Scientist: The target is a DUF3805 domain-containing protein from candidate division Zixibacteria, and the site is a helix with its neighbouring loop and strands.

The target sequence is: MKVDQRIIDRSSWDEINIDNWFKALIPPSWEVDDDDEEVIIFDPDGFGELNISFLEKVNGRSKRDIASEIIAGWADEFGQKIEYEASIIKRSRDILIVTADFISDEPEGEIEYWRIFAVIGNRLALDVNYSCDIEDRSREEEIIEGIVDSIELTEEDDIIEALTRDEEDK

The starting 78-residue minibinder is: SDDDDDELESFSEEFEANGKDIDLHVIPQEDDDGNDVYVAYYIVEDKDGDMAFGFGNLTKSEAKSLKEALEKYKKELQ

This is the structural model for those sequences.
């Protein structure tokens, strides 16, 4: 993780509220495409896309146990591609954020950079993925970290139940 | 190898090293060439509650040696 000690200034950023299940701060020029299954946040003149989707209910499990499950899944799917320690840990009573990155290698195509996050709150967890062309990997890094750091998750039972019902209908 | 024809099972262990709690997992995989590799991943927590995660690759020999060392350590922890 390459965030320096200066925290990016987010005072001009807009707050977005996605159907009351999470909030985030985004730069003013960035756009949100909110559909039934995922939320895409991006700069239309920019380089990559930030994809946010529901991952699972916490159901009283500890955030560490959920993080362990998620990391196990990353190891199973991407473990050989993750060559560096790339953990960013934000930890408080209310939230745990874990992250990794990797490069997706295509024989003929574009080489993509992926930065994946799990944002684990008290009641639900989000799957958060950033992707861009490899040559652009550093261009939006600080902004993406600022967005992810700003995420606040709902703790309302009615909203969480609605999210899981829609997930199952799919 | 002539003794490890059936041992591709994952394993995990919790232990303490250098004042930190470590939860280590090792899972078998195949690389793109079909060779056996072992992905290790770990979660480390220090006394202040700060956490870190990491990933690494092991050869089969390294994974077996690690498993044996951890089993010996666990037996001595009592």
């Amino acid at each position: 993780m390459k965030v320096d000690q200066r925290i990016i200034d987010r005072s001009s950023w807009d707050e977005i509220n996605i159907d009351n299940w999470f909030k985030a701060l985004i730069p003013p020029s960035w756009e949100v495409d909110d559909d039934d299954e995922e939320v895409i946040i991006f700069d239309p003149d920019g380089f990559g896309e930030l994809n946010i989707s529901f991952l699972e209910k916490v159901n009283g499990r500890s955030k560490r146990d959920i993080a362990s499950e998620i990391i196990a899944g990353w190891a199973d799917e991407f473990g050989q591609k993750i060559e560096y320690e790339a953990s960013i840990i934000k930890r408080s009573r209310d939230i745990l954020i874990v992250t990794a990155d990797f490069i997706s290698d295509e024989p003929e195509g574009e080489i993509e950079y992926w930065r994946i996050f799990a944002v684990i709150g008290n009641r639900l967890a989000l799957d958060v993925n950033y992707s861009c062309d490899i040559e652009d990997r550093s261009r939006e890094e600080e902004i993406i970290e600022g967005i992810v750091d700003s995420i606040e998750l709902t703790e309302e039972d009615d909203i969480i139940e609605a999210l899981t019902r829609d997930e199952e209908d799919k | 190898s002539d003794d490890d024809d059936d041992e591709l099972e994952s394993f995990s262990e919790e232990f303490e090293a250098n004042g930190k709690d470590i939860d280590l997992h090792v899972i078998p995989q195949e690389d793109d060439d079909g060779n056996d590799v072992y992905v290790a991943y770990y979660i480390v927590e220090d006394k202040d509650g700060d956490m870190a995660f990491g990933f690494g690759n092991l050869t089969k020999s390294e994974a077996k040696s690690l498993k044996e060392a951890l089993e010996k350590y666990k037996k001595e922890l009592q």

How do they meet?

Colleague: Every structure and binding outcome here is predicted, and none is measured. The binder lays three strands across the site. Its I27, V39, Y41 and I43 cover the target helix, while its F53 and F55 gather around target I71. Binder Q29 hydrogen-bonds to target Q80, and binder E45 pairs with target R64 and R91.

Scientist: The first round changes the binder by S12A, V39S and E68D. How is the predicted favourability of binding affected?

Colleague: It drops sharply, leaving no reliable pose. Of the three, only V39 has steady contacts, with target A75 and G79. A polar serine probably suits that nonpolar patch poorly. The start remains the parent sequence, the best so far, on which each round builds.

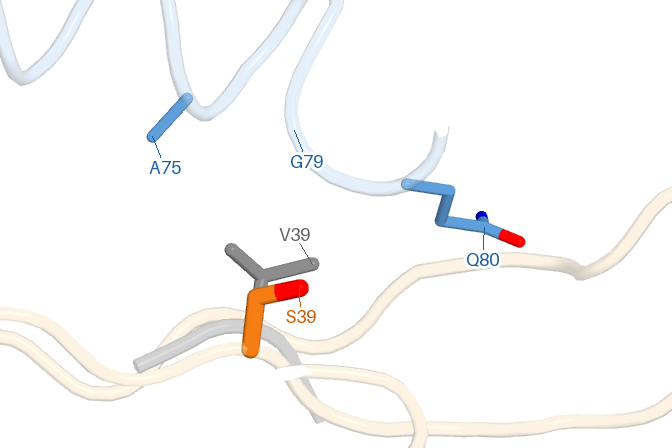
V39S overlaid on the parent pose near target A75, G79 and Q80, with the old side chain gray, the new orange and target residues blue. Dashes in these pictures mark polar contacts in a single prediction; the text counts only contacts that most of the models share.

Scientist: Is the D31N, F53M variant a stronger or weaker predicted binder?

Colleague: Weaker, and its placement is uncertain, so it is dropped. D31 only grazes target Q80, whereas F53, on strand 4, lies against target A67, I71, S87 and V98. Flexible methionine may fill that space less well than a flat ring.

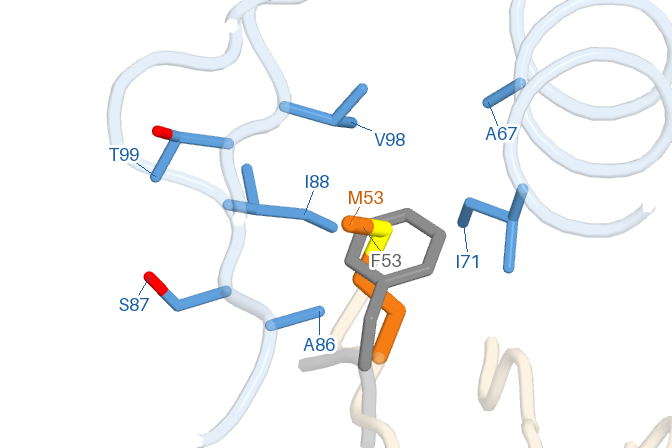
F53M among target A67, I71, S87 and V98.

Scientist: Would E30K with A52S hurt the modelled grip?

Colleague: No, it should improve it, and this becomes the parent sequence. Position 30 keeps its backbone hydrogen bond to target Q80, S52 now brushes target I88, and binder F53 gains contact with target W74. Lysine might ease repulsion between two acidic proteins, but neither change is tested alone.

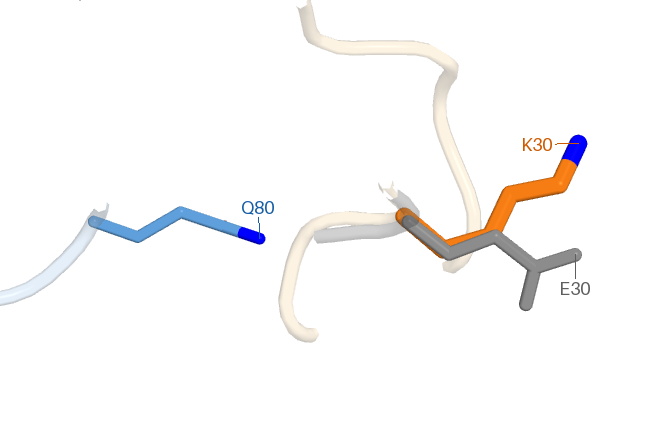
E30K beside target Q80.

Scientist: Might the D23N, S52A, F53H variant be expected to bind more poorly?

Colleague: Yes, far poorer binding is expected, with no dependable pose. In the parent sequence, which stays, D23 has no steady partner, S52 skims target I88, and F53 nestles among target I71, W74 and V98. The loss could reflect the missing hydroxyl, the more polar ring in this setting, or the combination.

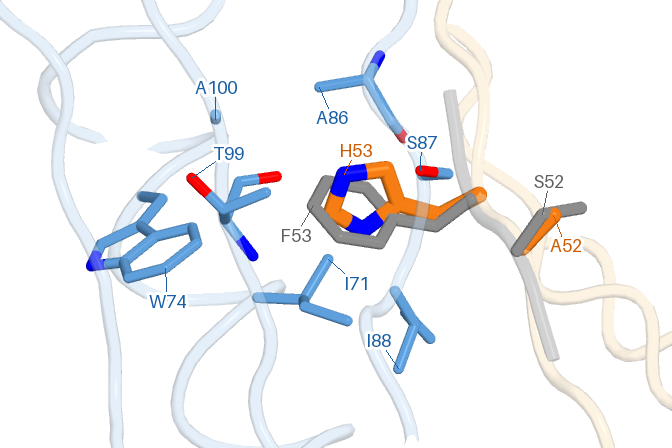
F53H and S52A overlaid on the parent pose near target I71, W74 and I88.

Scientist: Should K30E, S52A and F53I together count as a predicted gain of binding?

Colleague: No, a predicted loss, so they are set aside. Position 30 still bonds to target Q80, and position 52 trades a faint contact with target I88 for one with target M1. I53 adds a backbone hydrogen bond to target A86 but loses target W74, S87 and T99, suggesting that a branched side chain fits less well than a ring.

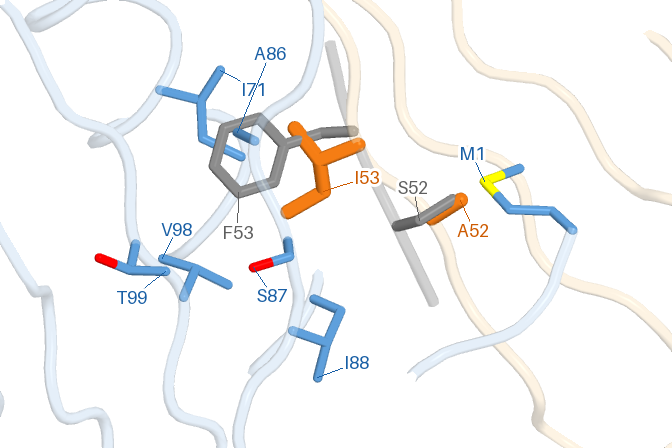
F53I and S52A with target M1, I71, A86, I88 and V98.

Scientist: What do V39A and Y42D do to the computed favourability of binding?

Colleague: It falls steeply, and no clear pose emerges. On strand 3 of the parent sequence, V39 rests on target G79 and Y42 grazes target E85. Alanine may leave a gap, while aspartate could repel that glutamate and is a poor strand former. Neither is kept.

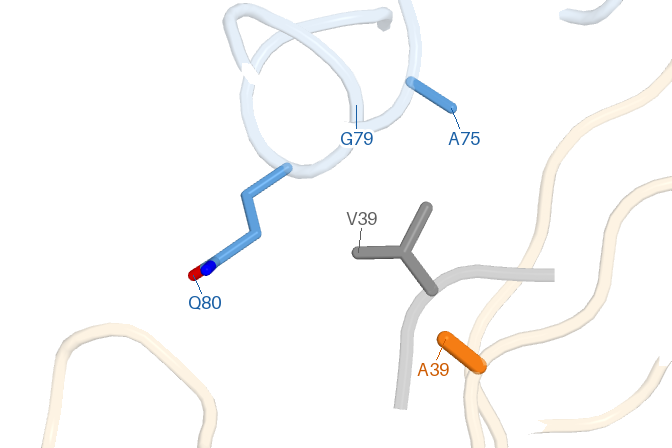
V39A overlaid on the parent pose near target A75, G79 and Q80.

Scientist: Is the D23E, K30L, G54S variant predicted to be stronger or weaker?

Colleague: Weaker in the prediction, so the parent sequence stands. E23 just reaches target S68, L30 retains the backbone bond to target Q80, and S54 still brushes target E85 but no longer A86. These small shifts do not explain the loss.

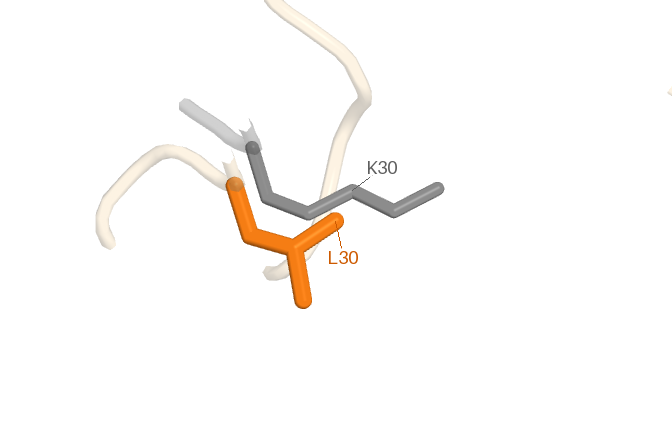
K30L, with no target residue near enough to draw.

Scientist: Would E45N, S52A and N57D hurt the predicted grip?

Colleague: Yes, they should weaken it greatly. No pose is convincing, and they are discarded. Neutral asparagine cannot replace E45's salt bridge to target R64. Position 57, lightly touching target G79 and Q80, becomes charged, and the serine near target I88 goes. Any of these could contribute.

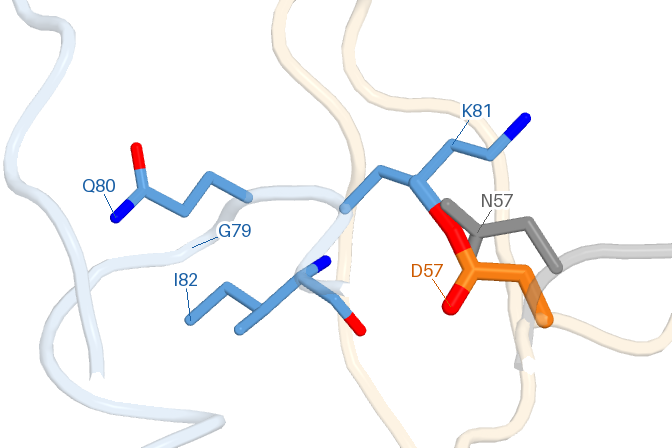
N57D near target G79, Q80, K81 and I82.

Scientist: Might N35D, M51L and F53H be expected to give poorer binding?

Colleague: No, this variant should bind better, and it becomes the parent sequence. Position 35 stays out of contact, and L51 meets target R64 and I88 as methionine does. H53 keeps target I71 and V98 but gives up W74 and T99. Elsewhere, binder F55 reaches target A100, and binder N57 hydrogen-bonds to the backbone of target G79. Histidine also appears in round four, so its accompanying changes seem to matter, perhaps including whether S52 remains.

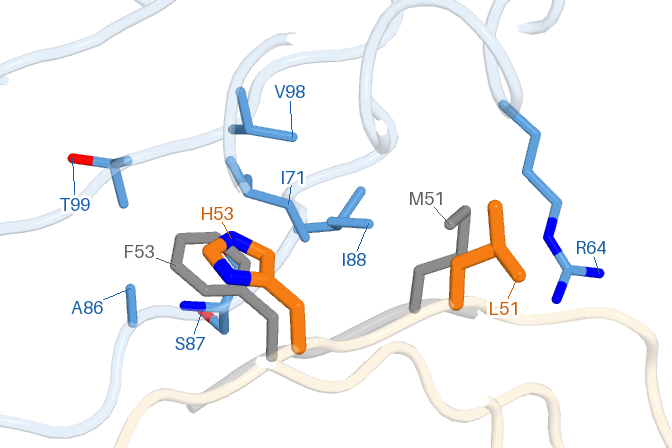
F53H and M51L with target R64, I71, I88 and V98.

Scientist: How does predicted favourability respond to Y41M and N57R?

Colleague: It goes down a long way, with no trustworthy pose, so both are dropped. Y41 spreads over target I71, A72 and A75, a surface that slender methionine may cover poorly. Arginine may be too long to reproduce N57's bond to the backbone of target G79.

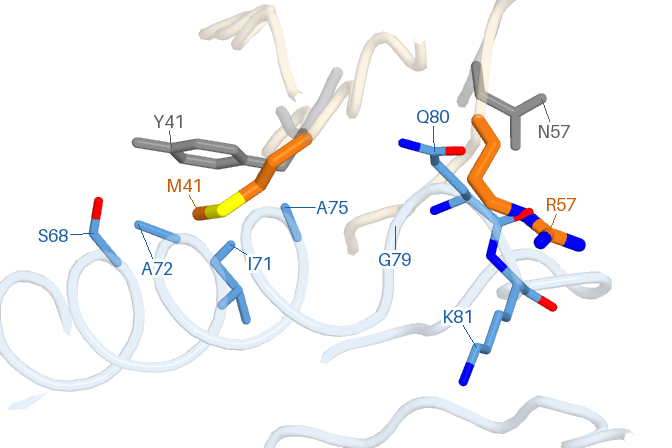
Y41M and N57R overlaid on the parent pose near target I71, A72, A75 and G79.

Scientist: Do E9K, H25N and P28V make a stronger or weaker modelled binder?

Colleague: Stronger, by prediction, and all three enter the parent sequence. None has a steady target contact before or after, so contacts offer no explanation. Valine may regularise strand 2, since proline lacks the backbone NH used in sheet pairing, and the loop lysine reduces the binder's negative charge.

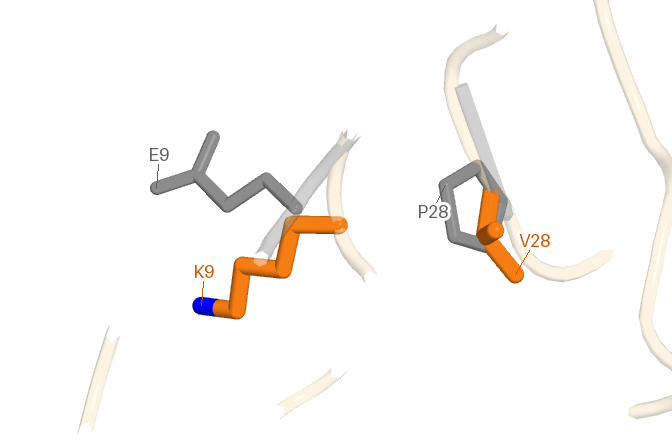
E9K and P28V, with no target residue close enough to show.

Scientist: Would F11V, V44I and G56A loosen the computed grip?

Colleague: Yes, severe weakening is expected, with no settled pose, so none is retained. These strand positions have no steady target contacts in the parent sequence. The cause may lie in the binder's own fold, which loses a large ring and gains bulk at two other places.

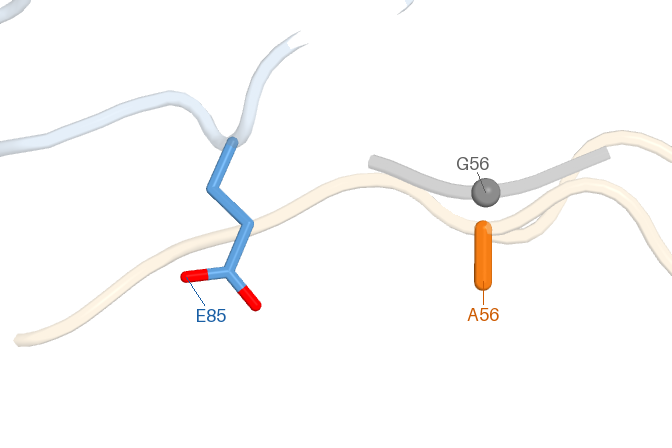
G56A near target E85.

Scientist: Might I27L, V44I and G56A be expected to bind more poorly?

Colleague: Yes, much poorer binding is expected, and the placement is unreliable. I27 lies on target A75 and D76, where leucine's different branching may fit badly. However, V44I and G56A recur from the previous round and could be responsible. The parent sequence stays.

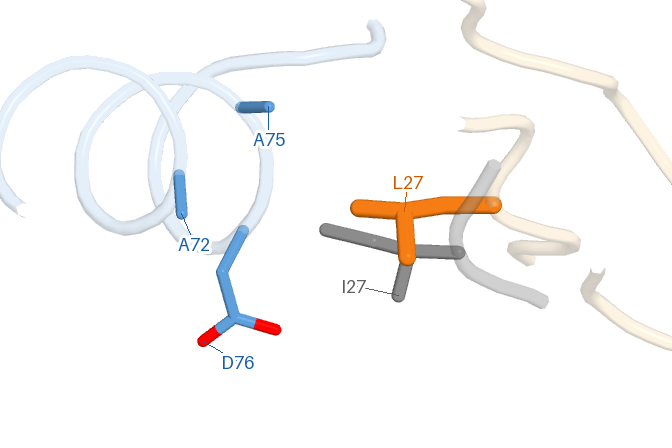
I27L beside target A72, A75 and D76.

Scientist: Should I27L with D31R and E45Q be considered a predicted gain of binding?

Colleague: No, it is a large predicted loss, lacks a credible pose and is discarded. Besides reshaping the contact with target A75 and D76, it reverses a charge that grazes target Q80 and removes the salt bridge to target R64. Both neutral replacements of E45 accompany large losses, suggesting that its charge matters, though neither is isolated.

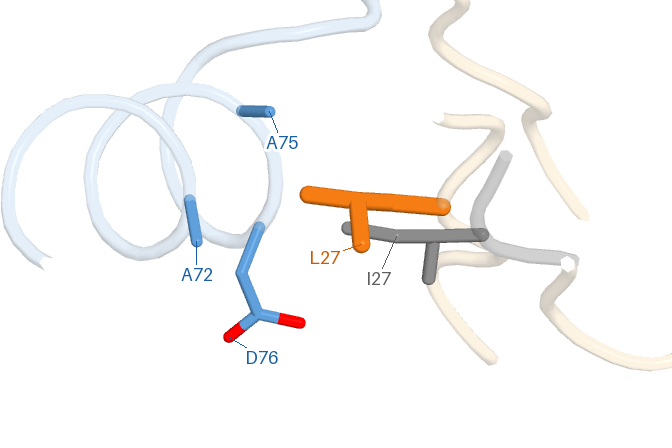
I27L overlaid on the parent pose near target A72, A75 and D76.

Scientist: How do Q29N, K30E and Y41R affect modelled favourability?

Colleague: It declines heavily, leaving the pose unresolved. Q29 hydrogen-bonds to target Q80 and the backbone of target D76, which shorter asparagine may not reach. Arginine puts a charge where Y41 covers nonpolar target I71, A72 and A75. Glutamate at 30 can bond through its backbone to target Q80, as earlier designs show, but adds negative charge.

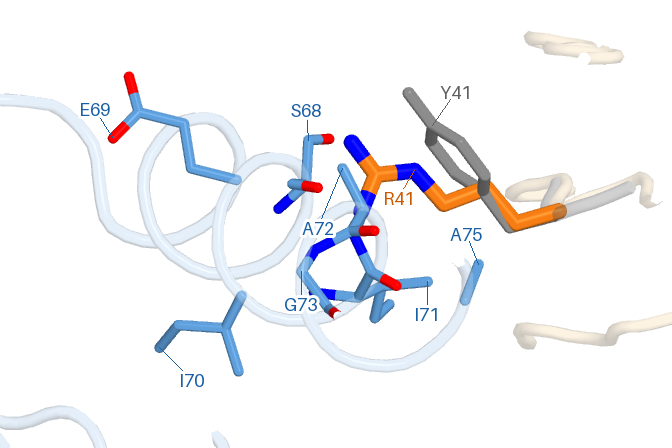
Y41R overlaid on the parent pose near target I71, A72 and A75.

Scientist: Which design comes out best overall?

Colleague: The one from round eleven, carrying E9K, H25N, P28V, E30K, N35D, M51L, A52S and F53H. It is predicted to bind far better than the start, with a confidently modelled interface.

Its sequence is: SDDDDDELKSFSEEFEANGKDIDLNVIVQKDDDGDDVYVAYYIVEDKDGDLSHGFGNLTKSEAKSLKEALEKYKKELQ

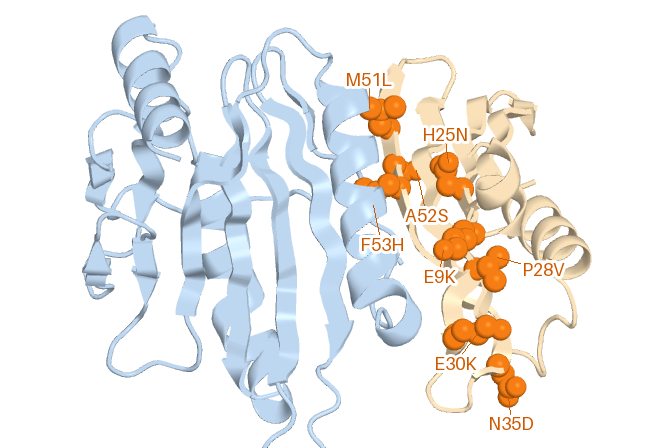
The final complex, with the target pale blue, the binder pale orange and side chains that differ from the start as orange spheres.

Scientist: So what does this target want from a binder?

Colleague: The predictions favour a largely nonpolar sheet face against the target helix: branched I27, V39 and I43, with aromatic Y41 and F55 around target I71 and A75. Along strand 4, binder L51 and H53 pair backbone to backbone with target I89 and S87, while binder S52 rests on target I88. A ring seems preferred at 53, where histidine also bonds to the backbone of target T99.

Polar contacts frame that core: binder Q29 and the K30 backbone at target Q80, binder N57 at target G79, acidic binder E45 at target R64, and the binder's G49 backbone at target R91.

The predictions disfavour shrinking binder V39, replacing the Y41 ring, neutralising E45, removing S52's hydroxyl or charging N57, as well as variants carrying I27L or V44I with G56A. Every round combines changes, so these preferences remain inferences.